# Designing a nanobody against a Tsi6 domain-containing protein

The nanobody covers a mostly helical surface on its target, a Tsi6 domain-containing protein from Pseudomonadota. Exposed nonpolar side chains lie there among polar and charged ones, beside a short connecting loop.

Target sequence: MNERIELLLRAQNQCGKLMVMYPENITLQSIDSQIQYLIDLENGVTNDRSKLSQIIIGVQTAREIEGLDENAADIFYKVASEAKLM

Starting nanobody: QLQLVESGGGLVQAGGSMRLSCAASGTGRILLMGWHRQAPGKQRELVARIFGDLAKYDDSVKGRFTISRDNTKNTVYLQMNSLKVEDTAVYYCAALVVSPDLLNPEVSWYWGQGTQVTVSS

Computed backbone of the complex, before any changes:
């Protein structure tokens, strides 16, 4: 398993844990969907790279996640950086 | 379309135990699964929900109820121990399903038909 997939799965798990506490949080729902897209792209489930320009996890994290969970925010920032390399 | 089928309810004496099961079938990515309950004349309330190894419980059931899941079968369980008459309710399986829309995912809660749990003194 490559390090990119390990990061994405870790982020997905962290996002899901936050959604146990905040299931109606629209930003967490959006972050989850973006992470799933990145996983699907890296695993070859999709070849549609056009959505990479729509990734806004970094902005969402700065705006809404840092105040909720600093550890999750750190992980999501790494995802945002990694998405730029994809 | 997701469907949820509960099983395991029934009549049990106070102090006893009961295990509920809920199997999900159909399409959609299930993010969370859980249990809610509705006692006569009361509003439906959360009992427990789970993602991975993290669970959230209502305070009234902490230490007595355990939620668990089997992702390979899309099945969630509720082990209920030390049952009280106050636990009498219809128990509903719940699943949160997320659509694949990137920035504005559509989120829907799906519910089972419910299973009656009756705790006699």
């Amino acid at each position: 398993m490559n390090e990119r997939i390990e990061l994405l799965l870790r982020a997905q798990n962290q996002c899901g844990k936050l959604m146990v506490m905040y299931p109606e949080n629209i930003t967490l729902q959006s972050i989850d969907s973006q992470i799933q897209y990145l996983i699907d792209l890296e695993n070859g489930v999709t070849n549609d790279r056009s959505k990479l320009s729509q990734i806004i996890i970094g902005v969402q994290t700065a705006r809404e996640i840092e105040g909720l969970d600093e550890n999750a925010a750190d992980i999501f920032y790494k995802v945002a950086s990694e998405a730029k390399l994809m | 379309q997701l469907q949820l089928v509960e099983s395991g309810g029934g009549l049990v004496q106070a102090g006893g135990s009961m295990r509920l099961s809920c199997a999900a079938s159909g399409t959609g990515r299930i993010l969370l699964m859980g249990w809610h309950r509705q006692a006569p004349g009361k509003q439906r309330e959360l009992v427990a929900r789970i993602f991975g190894d993290l669970a959230k419980y209502d305070d009234s059931v902490k230490g007595r109820f355990t939620i668990s899941r089997d992702n390979t079968k899309n099945t969630v369980y509720l082990q209920m121990n030390s049952l009280k008459v106050e636990d009498t309710a219809v128990y509903y399986c719940a699943a949160l399903v997320v659509s694949p829309d990137l920035l504005n995912p559509e989120v829907s809660w799906y519910w089972g038909q419910g299973t009656q749990v009756t705790v006699s003194s």

All structures here are modelled, and each effect on binding comes from a computed interface score rather than a measurement. Numbering is sequential along each chain and follows no antibody scheme. Target residues are labelled as such, and all others belong to the binder. Each variant is compared with the parent, the best design up to that point.

## CDR1 and the target helices

What happens with L31->Y in CDR1?

Prediction: The variant is expected to be a much weaker binder. L31 rests against target M19, a pairing of flexible nonpolar side chains. The larger, more polar tyrosine may fit poorly, but the variant cannot be placed reliably, so its contacts are unknown.

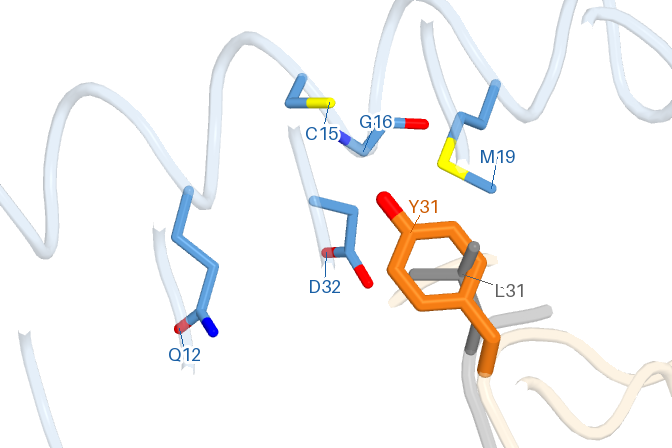
L31->Y near target G16, M19 and D32, with the old side chain gray, the new one orange and target residues blue. Here and below, any dashes link polar atoms that lie close in one sampled model; the text counts only contacts that most of the models share.

How does R29->Q, also in CDR1, fare?

Prediction: Predicted affinity is far lower. R29 forms a salt bridge with target D32 and lies against target Q36. Glutamine is shorter and neutral, so losing the charge pair is a plausible cause, although no dependable complex emerges to confirm it.

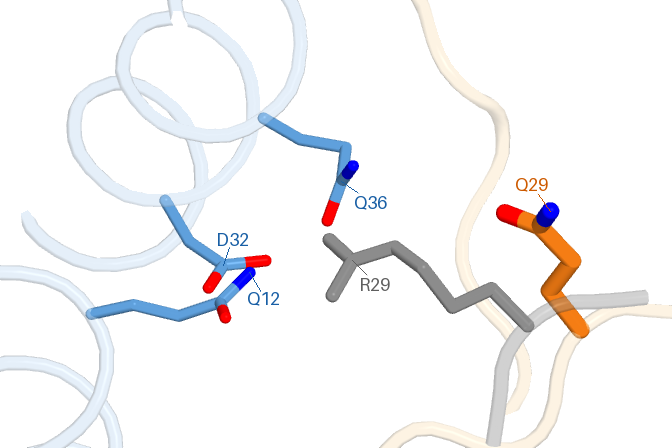
R29->Q beside target Q12, D32 and Q36.

What follows from combining R29->H, I50->V and L102->Q?

Prediction: Predicted binding is much weaker. Mostly neutral histidine replaces the partner of target D32, and polar glutamine replaces a CDR3 leucine nestled among target Q34, Y37, K51 and Q54. I50 in CDR2 only grazes target V20. The variant's placement is uncertain, and the effects cannot be separated.

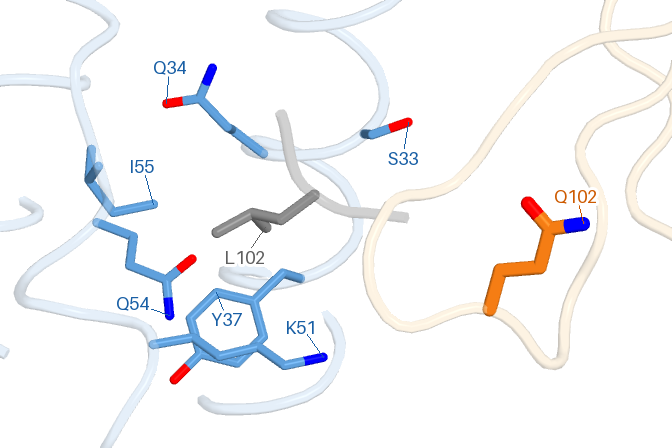
L102->Q, overlaid on the parent's pose, near target Q34, Y37, K51 and Q54.

## The loops around target V20, I26 and D32

What do K56->L in CDR2 and P105->I and V107->P in CDR3 do together?

Prediction: They are expected to enhance affinity greatly, and this variant becomes the parent. L56 touches target V20 as well as target M21, which lysine already reached. I105 keeps target Q29 and S30 but leaves S33, while P107 trades target Q29 for I26. R29 also gains a hydrogen bond to target S33. Better pairing of nonpolar surfaces may explain the gain, which belongs to the set as a whole.

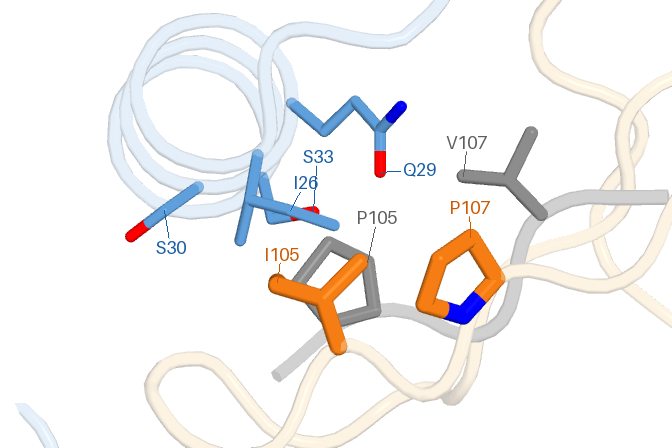
P105->I and V107->P beside target I26, Q29, S30 and S33.

How does CDR1 respond to L31->K?

Prediction: The variant is inferior by the score. In this parent, L31 contacts target M19, Q29 and D32. Lysine loses target Q29 and forms a salt bridge with target D32, while R29 gives up its bonds to target D32 and S33 and turns to target D40. The new charge pair appears to displace an existing one.

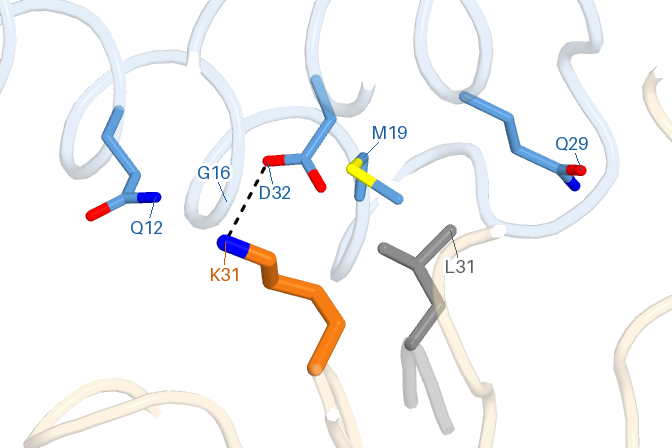
L31->K among target M19, Q29 and D32.

## CDR2 along the helix from target Q12 to M21

What is the effect of L32->V in CDR1 with R49->K and L54->E in CDR2?

Prediction: Predicted affinity is much lower. In the parent, L32 meets target M19 and P23, R49 hydrogen-bonds to the backbone of target V20, and L54 covers target N13, G16 and K17. Shorter side chains and a charge at a packing position could each disturb this fit, but no trustworthy arrangement is found for the variant.

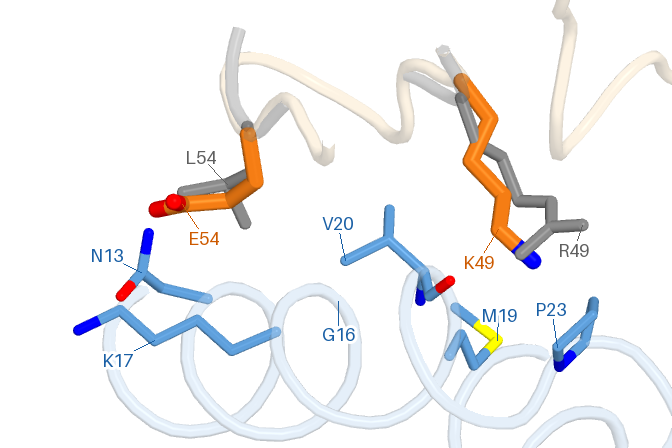
R49->K and L54->E, overlaid on the parent's pose, near target N13, K17, V20 and P23.

What about F51->R in CDR2 with P100->W and W109->Y in CDR3?

Prediction: The variant is far inferior by the score. R51 gains a salt bridge to target D32 but loses phenylalanine's contact with target Q12. W100 reaches target S33 and Y37, where proline hardly engaged the target. Y109, however, only skims target P23 and E24, losing tryptophan's packing and hydrogen bond. The new contacts seem not to repay the losses.

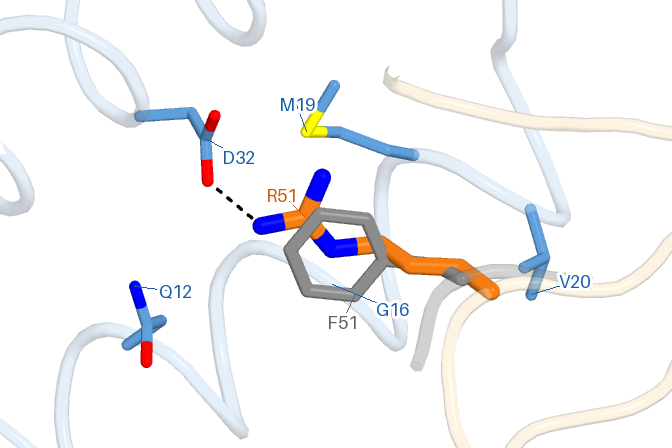
F51->R near target Q12, G16, M19 and D32.

What does L54->I do on its own?

Prediction: Predicted binding is stronger, and I54 is carried forward. Isoleucine keeps leucine's contacts with target N13, G16 and K17 and adds target V20. The two side chains are equal in size, so branching closer to the backbone probably suits this helix face better.

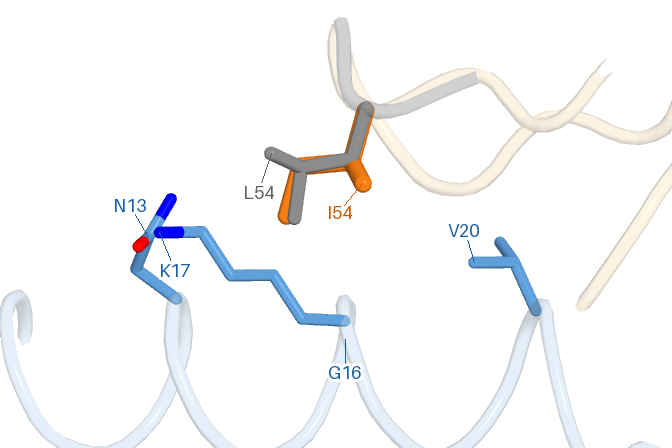
L54->I against target N13, G16, K17 and V20.

How do I54->W, L56->F and L102->S fare together?

Prediction: They are expected to reduce affinity sharply. W54 keeps its neighbors and adds hydrogen bonds to target N13, and F56 spans target V20 and M21. Small, polar S102 gives up leucine's packing against target S33, Q34, Y37 and K51, plus a backbone hydrogen bond to target S30. L103 also leaves target I56. These CDR3 losses may outweigh the added CDR2 contacts.

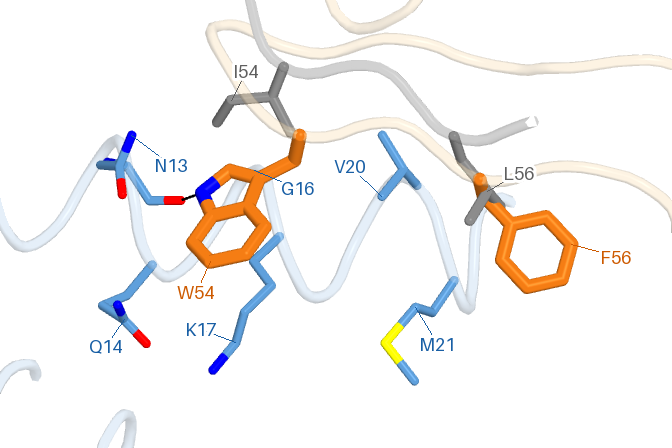
I54->W and L56->F beside target N13, K17, V20 and M21.

What happens when CDR2 takes R49->A, I50->F and F51->S?

Prediction: A much weaker binder is expected. Alanine cannot make arginine's side-chain hydrogen bond to the backbone of target V20. Serine offers little to replace the ring lying against target Q12, G16, M19 and D32, and F50 adds bulk at a marginal contact. These explanations are tentative, as the model settles on no clear binding mode.

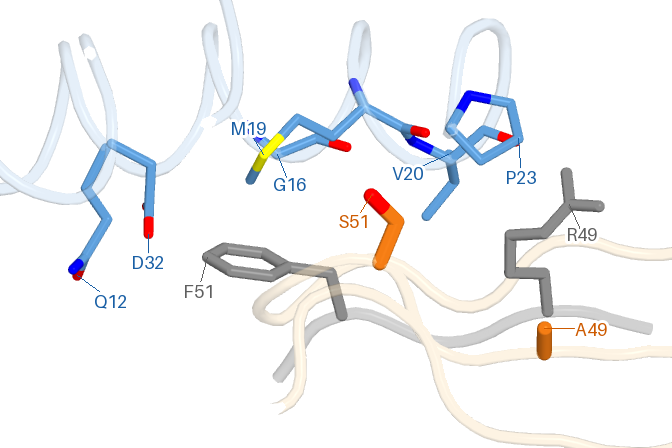
F51->S and R49->A, overlaid on the parent's pose, near target G16, M19, V20 and P23.

What results from L32->I, F51->V and G52->R?

Prediction: Predicted affinity is higher, and all three substitutions pass into the parent. G52 had no lasting contact, whereas R52 lies along target Q12, hydrogen-bonds to its backbone and forms a salt bridge with target D32. V51 keeps target G16 and M19 and exchanges target Q12 and D32 for V20. I32 keeps target P23 but leaves M19. The smaller valine may make room for arginine to serve the polar partners, though no variant tests this separately.

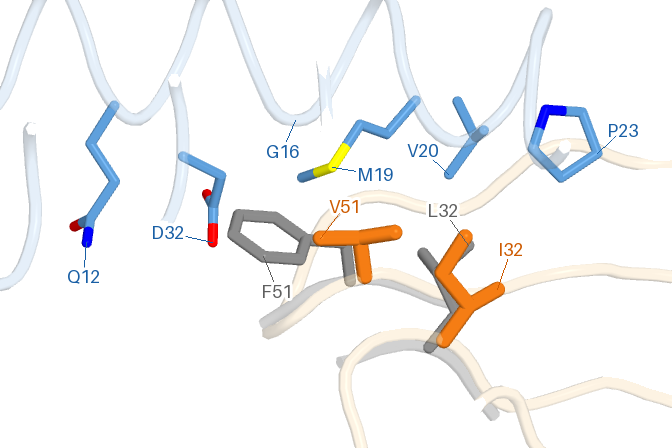
F51->V and L32->I near target G16, M19, V20 and P23.

## CDR2 and CDR3 on either side of target P23

How does the design respond to I32->G, R52->V and W109->R?

Prediction: Predicted binding is far weaker. Glycine removes a side chain touching target P23, valine cannot reproduce arginine's polar links to target Q12 and D32, and R109 lacks the broad ring that covered target P23 and E24. Any of these could matter, and the modelled complex is too uncertain to show new contacts.

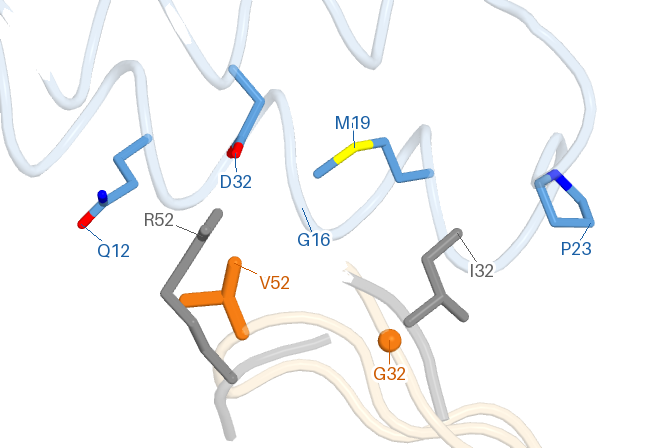
R52->V and I32->G, overlaid on the parent's pose, near target Q12, P23 and D32.

What do R49->S, R52->Q and L103->Y bring?

Prediction: Predicted affinity is much lower. S49 loses the hydrogen bond to target V20 and the contact with target P23. Q52 still bonds to the backbone of target Q12 but, being neutral, forms no salt bridge with target D32. In CDR3, Y103 keeps target I56 and adds a hydrogen bond to the backbone of target Q54, while W109 loses its bond to target E24. The lost polar links plausibly dominate.

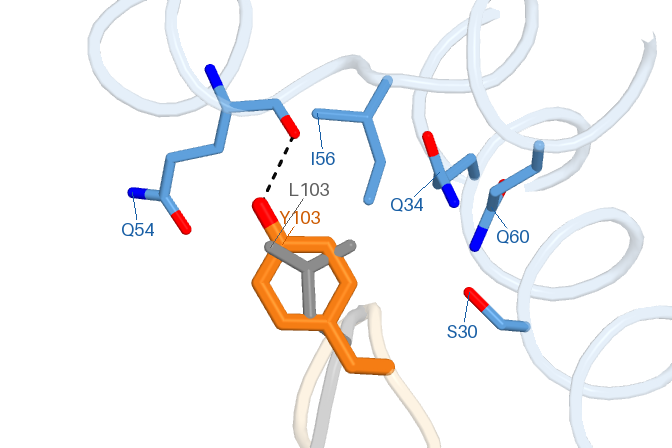
L103->Y beside target Q34, Q54 and I56.

What if R49->S comes with L56->F and L96->I instead?

Prediction: The variant is far inferior by the score. Here serine keeps the hydrogen bond to target V20, though not the contact with target P23, so that bond alone seems insufficient. F56 adds target M21, but I96 in CDR3 withdraws from target Q29. R29 also loses its links to target D32 and S33, a change the local contacts do not explain.

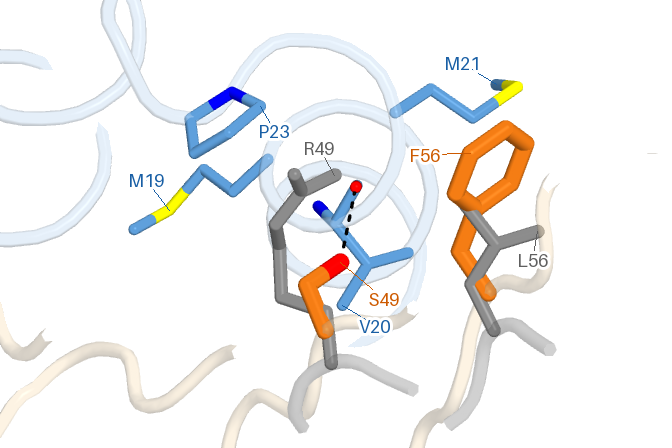
R49->S and L56->F near target V20, M21 and P23.

How do R49->T, D101->H and I105->S compare with the parent?

Prediction: They are expected to reduce affinity. T49 touches target V20 without the hydrogen bond or the reach to target P23. S105 loses isoleucine's hold on target I26, Q29 and S30, and W109 parts from target E24. Position 101 has little contact before or after, so the shorter side chains at 49 and 105 are the likelier causes.

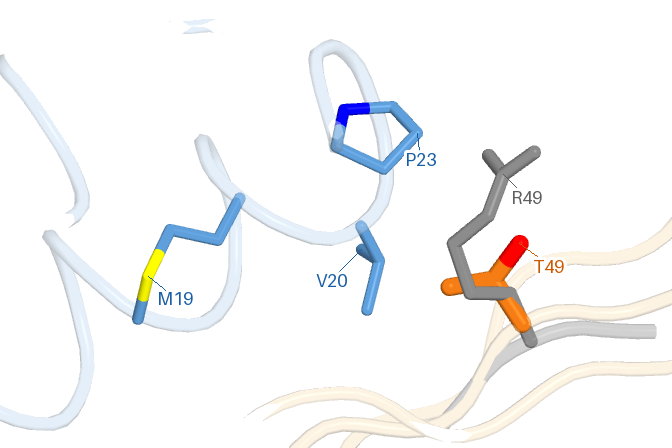
R49->T beside target M19, V20 and P23.

## CDR3 along the helix bearing target S33

What comes of R49->F, I105->Y and W109->M?

Prediction: The variant is expected to be a far weaker binder. Y105 preserves the packing on target I26, Q29 and S30 and adds a hydrogen bond to target S33. Yet F49 retains only target P23, and M109 has no persistent contact where tryptophan held target P23 and E24. Neither of these two side chains can donate a hydrogen bond, which may contribute to the drop.

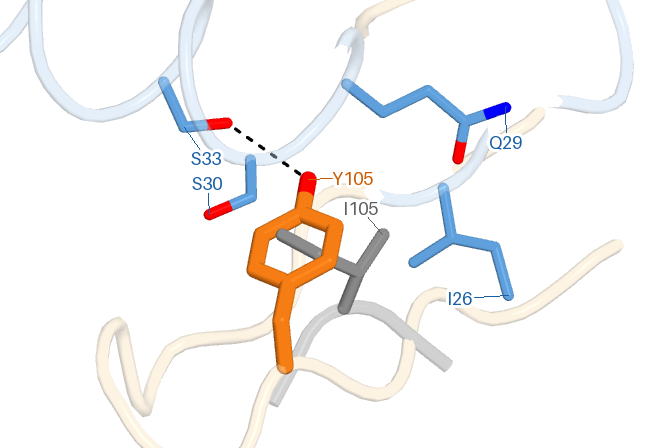
I105->Y against target I26, Q29, S30 and S33.

What does D101->I do alone?

Prediction: Predicted affinity is about the same, and the parent keeps D101. Aspartate just brushes target S33, and isoleucine finds no stable partner. Nearby, L103 gains target Q34 and Q54 while L102 loses its backbone hydrogen bond to target S30. The side chain at 101 seems to contribute little.

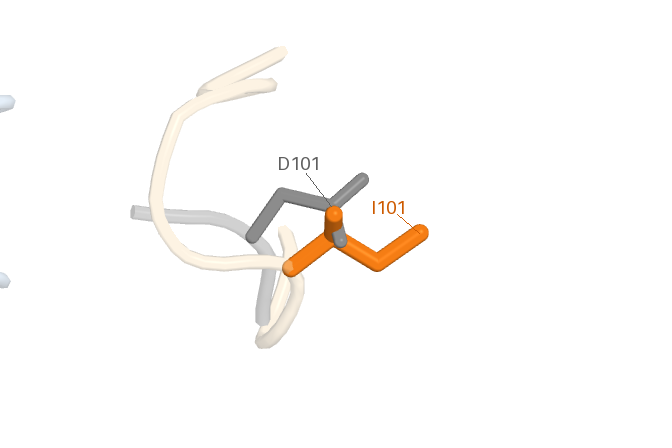
D101->I, with no target residue close enough to be drawn.

## The whole interface

The best design carries L32->I, F51->V, G52->R, L54->I, K56->L, P105->I and V107->P. Its predicted binding is far stronger than that of the starting nanobody, and its interface is modelled with confidence.

Final sequence: QLQLVESGGGLVQAGGSMRLSCAASGTGRILIMGWHRQAPGKQRELVARIVRDIALYDDSVKGRFTISRDNTKNTVYLQMNSLKVEDTAVYYCAALVVSPDLLNIEPSWYWGQGTQVTVSS

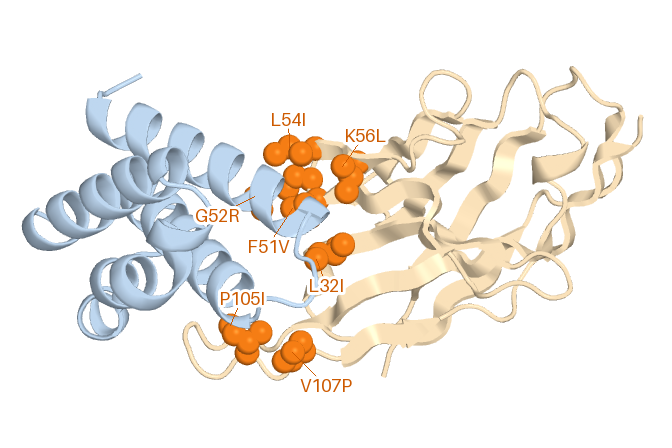
The final complex, with the target pale blue, the binder pale orange and the side chains that differ from the start as orange spheres.

The predictions favor arginines at binder positions 29 and 52, both paired with target D32, and another at 49 that reaches the backbone of target V20 and lies against target P23. Between them, they favor aliphatic side chains: L31, I32, V51, I54 and L56 cover the target from N13 to P23. In CDR3, the preferred design sets L102 against target Y37 and its neighbors, L103 against target I56, I105 and P107 against target I26, and W109 over target P23 and E24. Single substitutions support the choices at 29, 31 and 54, while the others rest on combined changes and modelled contacts.

The predictions disfavor glutamine at 29, tyrosine or lysine at 31, and the combinations that replace R49, R52 or W109 or put a polar residue at 102. They also caution against counting on a new salt bridge or hydrogen bond when existing contacts are lost along with it.